# Fitting a minibinder to a Catellatospora immunity protein

How could a small protein cover exposed aromatic and aliphatic side chains while also satisfying the charges and backbone groups around them? That was the problem posed by this site on an Imm26 family immunity protein from Catellatospora. Every structure and effect below came from computation, and remains a plausible prediction untested by experiment.

The target, possibly one domain of the protein: MRVPLGDGRFAYGRQLWSVDAEFYDHVETTQQPIGLLELVDKPVAFTVWVSNRCFQRNGRWTLLDTVPLLEREQLRFDVKFQQDVTGGPLTVVARSCAPSVFSKRSATAEECWDLERAAVWSPEHVEDRLRDHFDGRPSRWVESLRPRLRSGVSP

The starting binder, 63 residues long: QEMIYQFNGLSKKKAKKILKEFAKHKKDKPGIFSKLKKAFKKIDKIDDENELEEFLIQFLIYN

In silico complex, binder last:
Amino acid sequence: MRVPLGDGRFAYGRQLWSVDAEFYDHVETTQQPIGLLELVDKPVAFTVWVSNRCFQRNGRWTLLDTVPLLEREQLRFDVKFQQDVTGGPLTVVARSCAPSVFSKRSATAEECWDLERAAVWSPEHVEDRLRDHFDGRPSRWVESLRPRLRSGVSP
Amino acid sequence: QEMIYQFNGLSKKKAKKILKEFAKHKKDKPGIFSKLKKAFKKIDKIDDENELEEFLIQFLIYN
Repeated sequence: MRVPLGDGRFAYGRQLWSVDAEFYDHVETTQQPIGLLELVDKPVAFTVWVSNRCFQRNGRWTLLDTVPLLEREQLRFDVKFQQDVTGGPLTVVARSCAPSVFSKRSATAEECWDLERAAVWSPEHVEDRLRDHFDGRPSRWVESLRPRLRSGVSP
Repeated sequence: QEMIYQFNGLSKKKAKKILKEFAKHKKDKPGIFSKLKKAFKKIDKIDDENELEEFLIQFLIYN
């Protein structure tokens, strides 16, 4: 996938079989195709569940081509955390290559701090996150989704 | 308006809440109402919490 950032830059992501999309630490100012095998070898900036609306007719994101998953990519686990929006207990959930739950366990805020929250993102929020990433600043959406430390007490 | 849909230990009640929030933002799309009606019925038939999460994640991604 090629993702226009709205400021003349283009970022890139790949839809995985685990319902995840990974987005690469790579940005360009041209629309000319990068080699797809080179692209999927770039470092991953983040991996999220994202709505596919932008791939559909008249979407802003461009589908490039299919790059088959390697065996090592098929063996990866998707690890995200869950917590009520008001705070409280944290759960870490690992999912296998098919979007099947492999394990669930209780966790601490420290364990979850740098994990993705189990959430479905919109394409617009992913674009915002990508802009912040390549500008070297924290994502406001990532910060809003961090584990709640102080809201475990009911007001 | 666009949303980030969080999962926080899914029950049938919580799954229906997420689906109602989704419906609130999608009510103007043709054909979505039939898909939503089927999704509400499906949620009532899924007893396994993990299967319920899997269904809802896929529904939100592909609709």

The binder faced the target mainly through its first strand, the flanking loops and its third helix. Each mutant was built on, and compared with, the best design so far, the current lead. All edits were to the binder.

## 1. Glu2 to Asn

With Glu2 changed to Asn, predicted affinity decreased. This loop glutamate had formed a salt bridge with target Arg53, despite lying near the like-charged target Glu124. Neutral Asn only grazed target Ser122 and His125, so in this background the lost bridge may have outweighed any relief from repulsion.

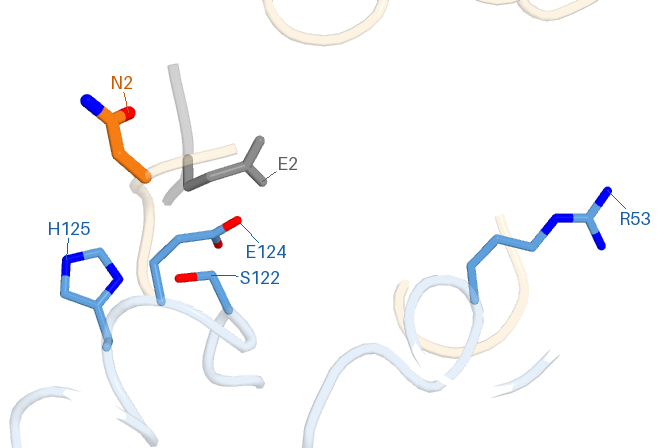
Glu2 to Asn near target Arg53 and Glu124, with the old side chain gray, the new one orange and target residues blue. The close-ups each come from a single predicted structure, whose polar contacts are dashed; some don't hold up in repeat predictions, and the text doesn't count them.

## 2. Leu60 to Met

Changing Leu60 to Met left the ranking essentially unchanged. Both side chains reached from the third helix to target Val120, which apparently accepted either hydrophobic partner.

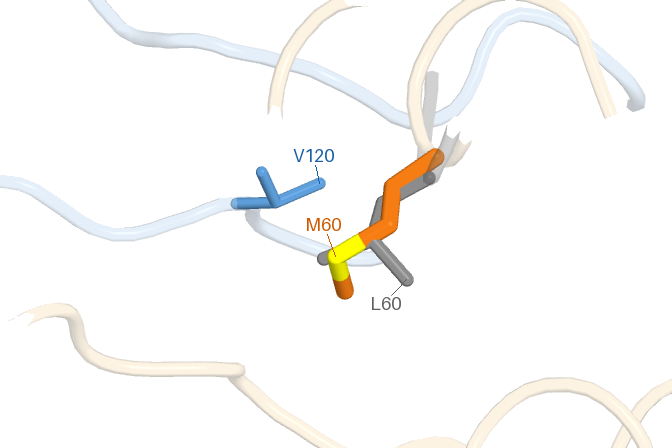
Leu60 to Met beside target Val120.

## 3. Glu53 to Lys

Glu53 to Lys underperformed badly in silico, and no reliable binding pose emerged. From the third helix, the glutamate had hydrogen-bonded to target Gln82 and formed salt bridges with target Arg95 and Lys104. Reversing its charge presumably turned attraction into repulsion.

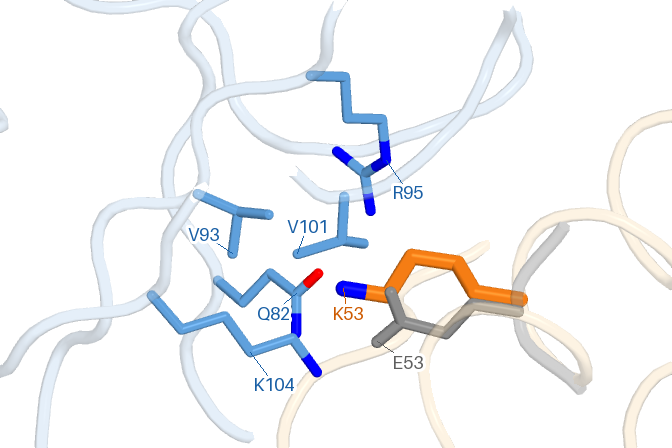
Glu53 to Lys, overlaid on the earlier pose, near target Gln82, Arg95 and Lys104.

## 4. Ile4 to Val, Tyr5 to Phe, Phe7 to Tyr

Together, Ile4 to Val, Tyr5 to Phe and Phe7 to Tyr ranked far lower, with the binder's placement uncertain. On the strand, Ile4 had nestled against target Trp121, His125, Trp141 and Leu145, while Tyr5 paired its backbone with target Val120. In the following loop, Phe7 had covered target Trp49 and Ala118 through Val120. No single edit could be blamed.

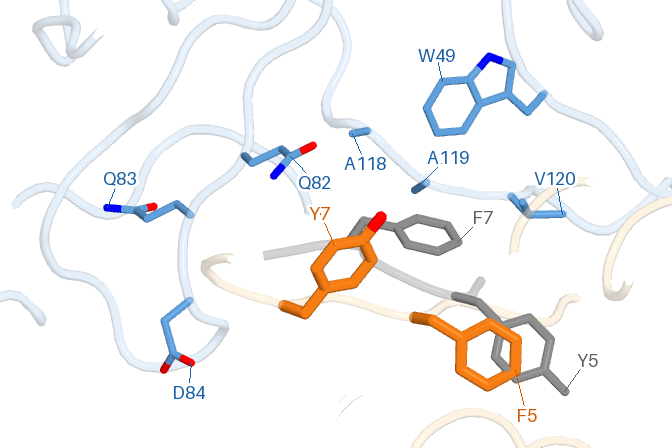
Phe7 to Tyr and Tyr5 to Phe, overlaid on the earlier pose, near target Trp49, Ala118 and Val120.

## 5. Phe7 to Arg

Phe7 to Arg sharply decreased predicted affinity and left no dependable pose. The edit put a charge where a ring had met target Trp49 and Val120, a patch probably too nonpolar to compensate for stripping water from arginine.

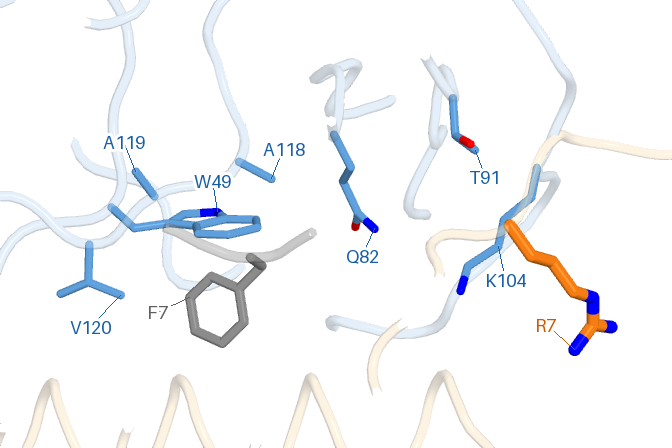
Phe7 to Arg, overlaid on the earlier pose, near target Trp49 and Val120.

## 6. Glu2 to Tyr, Tyr5 to Arg, Phe7 to Tyr

The mutant combining Glu2 to Tyr, Tyr5 to Arg and Phe7 to Tyr ranked far lower and could not be placed with confidence. It removed the acid that paired with target Arg53, added charge to the strand and brought a hydroxyl to the nonpolar patch. Any of these might have contributed.

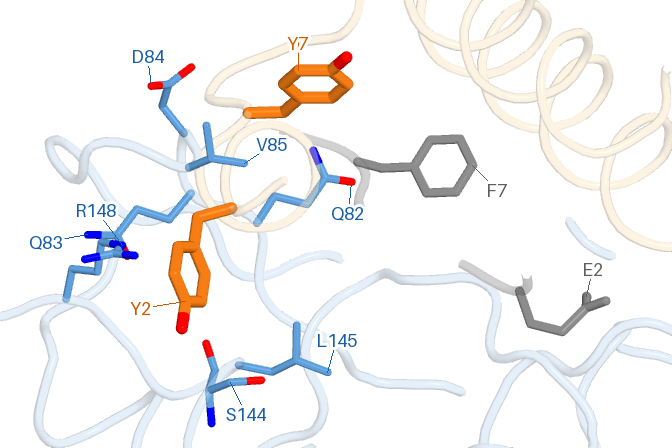
Phe7 to Tyr and Glu2 to Tyr, overlaid on the earlier pose, with target Gln82, Asp84, Leu145 and Arg148.

## 7. Glu2 to Pro

After Glu2 to Pro, predicted affinity decreased steeply and the pose became unreliable. Proline could not bridge to target Arg53, but neither could the less damaging Asn. Its rigid ring may also have distorted the approach to the strand.

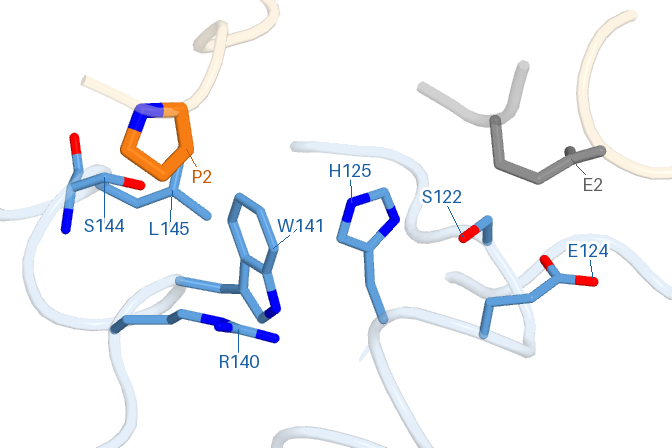
Glu2 to Pro, overlaid on the earlier pose, near target Ser122, Glu124 and His125.

## 8. Asn50 to Ile, Leu60 to Ile, Ile61 to Leu

Three edits to the third helix, Asn50 to Ile, Leu60 to Ile and Ile61 to Leu, underperformed in silico and gave an uncertain pose. Ile could not reproduce Asn50's hydrogen bond to target Lys104. The other edits reshaped side chains that had rested on target Val120 and, for Ile61, on target Val19, Trp49 and Val50. Their effects could not be separated.

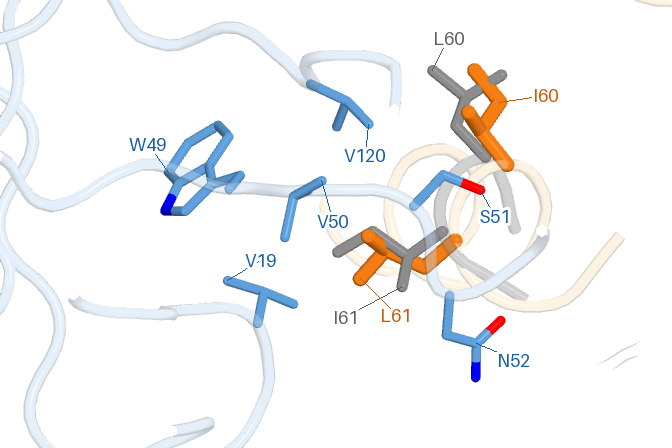
Ile61 to Leu and Leu60 to Ile near target Val19, Trp49 and Val120.

## 9. Ile61 to Val

Ile61 to Val increased predicted affinity and became the current lead. Valine gave up target Trp49 but kept target Val19, Val50 and Val120, plus a backbone hydrogen bond with target Asn52. Next door, binder Tyr62 gained a hydrogen bond to target Gln15 and contact with target Ser18 and Asn52. The smaller side chain perhaps let the helix end settle more snugly.

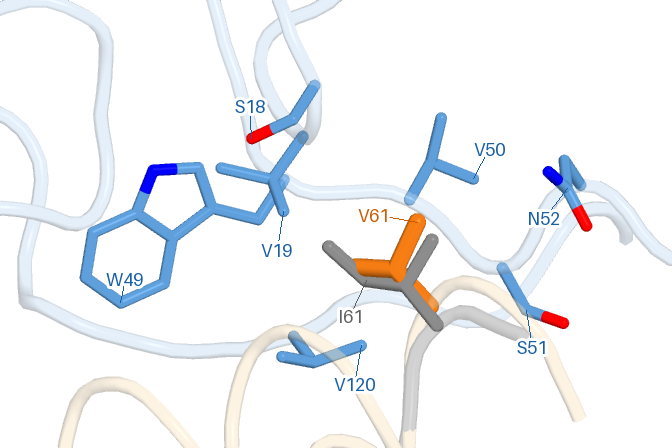
Ile61 to Val among target Val19, Trp49, Val50 and Val120.

## 10. Phe7 to Tyr, Lys29 to Glu, Val61 to Ile

A mutant carrying Phe7 to Tyr, Lys29 to Glu and Val61 to Ile ranked lower. Tyr7 kept target Trp49 and Ala118 but lost target Ala119 and Val120, and loop residue 29 lost its faint touch on target Gln56. Ile61 matched valine's contacts while undoing the previous edit. Elsewhere, binder Asn50 lost its hydrogen bond to target Lys104. The cost may have been shared.

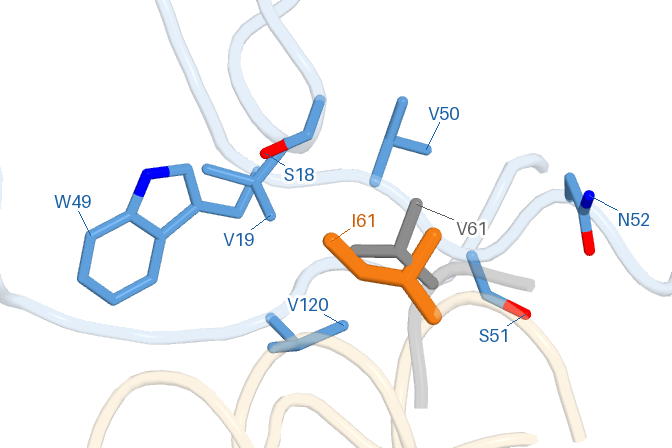
Val61 to Ile near target Val19, Val50 and Val120.

## 11. Glu2 to Phe, Met3 to Phe, Asn50 to His

Predicted affinity decreased with Glu2 to Phe, Met3 to Phe and Asn50 to His. Phe2 leaned on target Glu124, and Phe3, like Met3, barely reached the target. His50 touched target Phe102. The links to target Arg53 and Lys104 from positions 2 and 50 vanished, and a new salt bridge from binder Glu54 to target Arg95 apparently did not compensate.

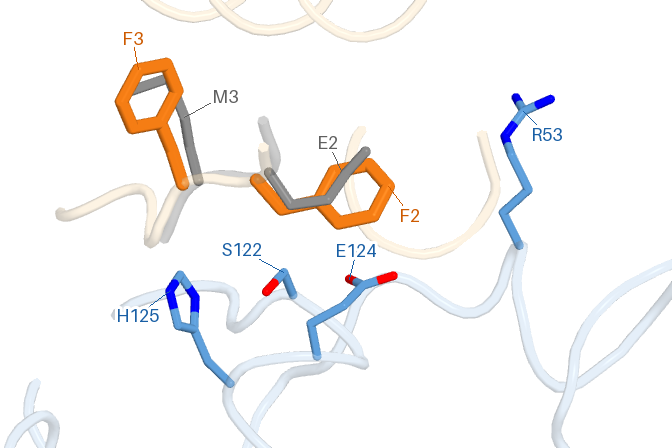
Glu2 to Phe and Met3 to Phe near target Arg53, Ser122 and Glu124.

## 12. Phe7 to Ile

Phe7 to Ile outperformed the current lead in silico and replaced it. Isoleucine retained target Trp49 and Ala118, including the backbone hydrogen bond to the latter, but lost target Ala119 and Val120. The contacts alone did not explain the gain; a compact nonpolar side chain may simply have fitted more comfortably.

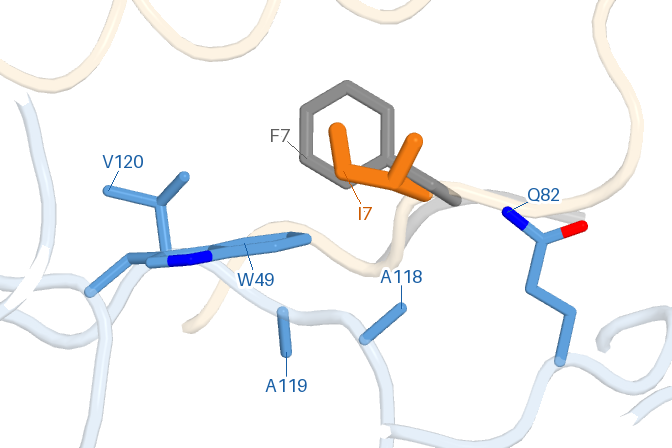
Phe7 to Ile beside target Trp49 and Ala118.

## 13. Glu2 to Asn, Lys29 to Asp, Leu60 to Met

Glu2 to Asn, Lys29 to Asp and Leu60 to Met together ranked higher, becoming the current lead. Asn2 gave up the bridge to target Arg53 but now hydrogen-bonded to target Glu124. Asp29 brushed target Arg57, and Met60 stayed on target Val120. Binder Ile7 gained contact with that valine and a backbone hydrogen bond to target Gln82.

Earlier, Asn2 alone had hurt and Met60 alone had been neutral. Asp29 was never isolated, and the background had changed, so the credit belonged to the combination.

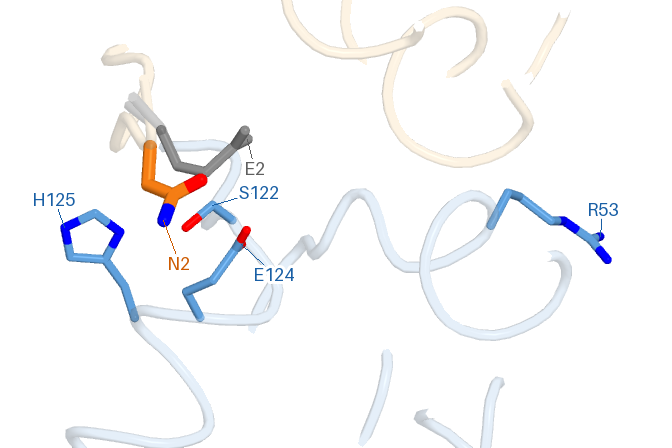
Glu2 to Asn near target Arg53, Ser122 and Glu124.

## 14. Met3 to Leu

Met3 to Leu made no appreciable difference to predicted affinity, so Met stayed. Both loop residues bonded to target Ser122 through their backbone, which probably left the side chain little to decide.

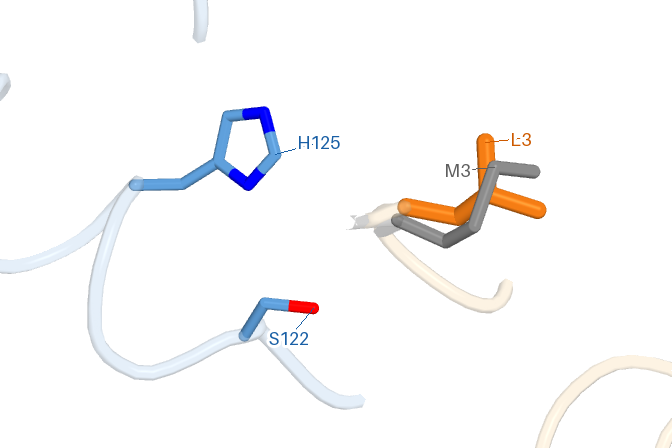
Met3 to Leu near target Ser122 and His125.

## 15. Tyr5 to Arg

Tyr5 to Arg ranked far lower, without a trustworthy pose. Tyrosine's backbone hydrogen bond with target Val120 could not explain this, since arginine offered the same backbone groups. The ring may have supported the strand, or the charge may have been unwelcome.

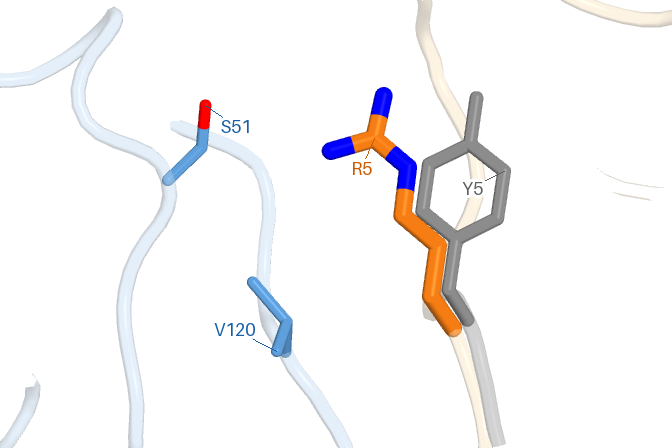
Tyr5 to Arg, overlaid on the earlier pose, near target Ser51 and Val120.

## 16. Ile4 to Val

Ile4 to Val underperformed in silico. One carbon shorter, valine still met target Trp121, His125 and Leu145 but no longer reached target Trp141, suggesting an underfilled pocket.

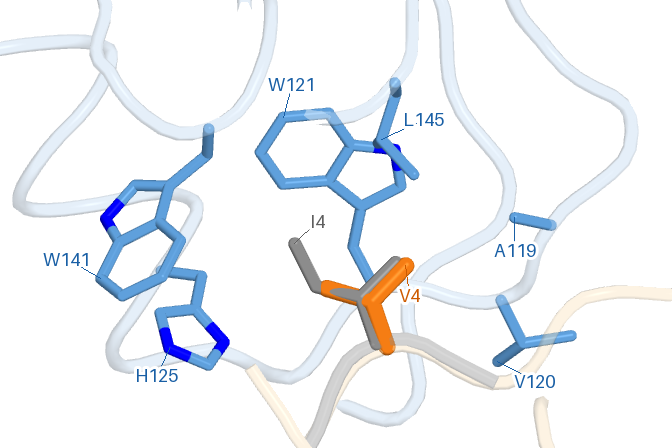
Ile4 to Val among target Trp121, His125, Trp141 and Leu145.

## 17. Ile4 to Phe

With Ile4 to Phe, predicted affinity decreased. The ring reached all four pocket residues, but binder Asn2 lost its hydrogen bond to target Glu124, and binder Gln6 lost contact with target Leu145. The extra bulk seemingly displaced its neighbors.

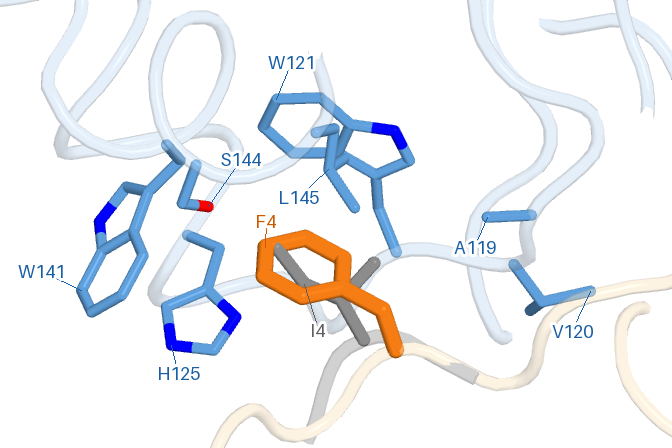
Ile4 to Phe among target Trp121, His125, Trp141 and Leu145.

## What this target wanted

The best design was mutant 13, carrying Glu2 to Asn, Phe7 to Ile, Lys29 to Asp, Leu60 to Met and Ile61 to Val. It ranked far higher than the start, with a confidently modelled interface.

Its sequence: QNMIYQINGLSKKKAKKILKEFAKHKKDDPGIFSKLKKAFKKIDKIDDENELEEFLIQFMVYN

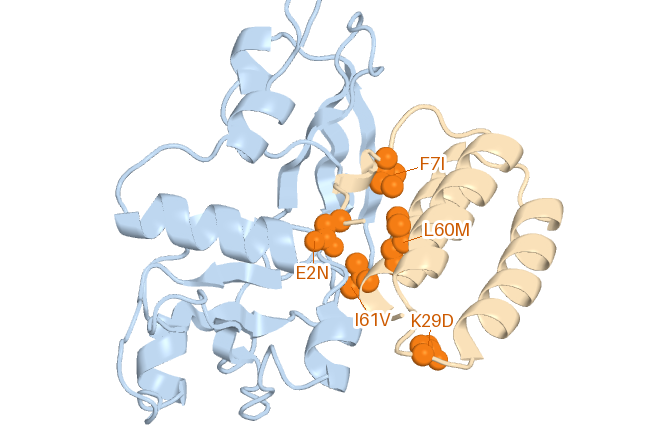
The final complex, with the target pale blue, the binder pale orange and side chains that differ from the start as orange spheres.

The predictions favored a binder backbone hydrogen-bonded at positions 3, 5 and 7 to target Ser122, Val120 and Ala118. Nonpolar side chains needed the right size: Ile4 for the pocket at target Trp121 and Trp141, Ile7 against target Trp49, and Val61 against target Val19. Position 60 accepted Leu or Met.

Among polar positions, they favored an acidic Glu53 facing target Lys104, with binder Asn50 bonding alongside, while position 2 took Glu or Asn depending on context. They argued against positive charge at binder positions 5, 7 and 53, proline at 2, and shrinking or enlarging Ile4.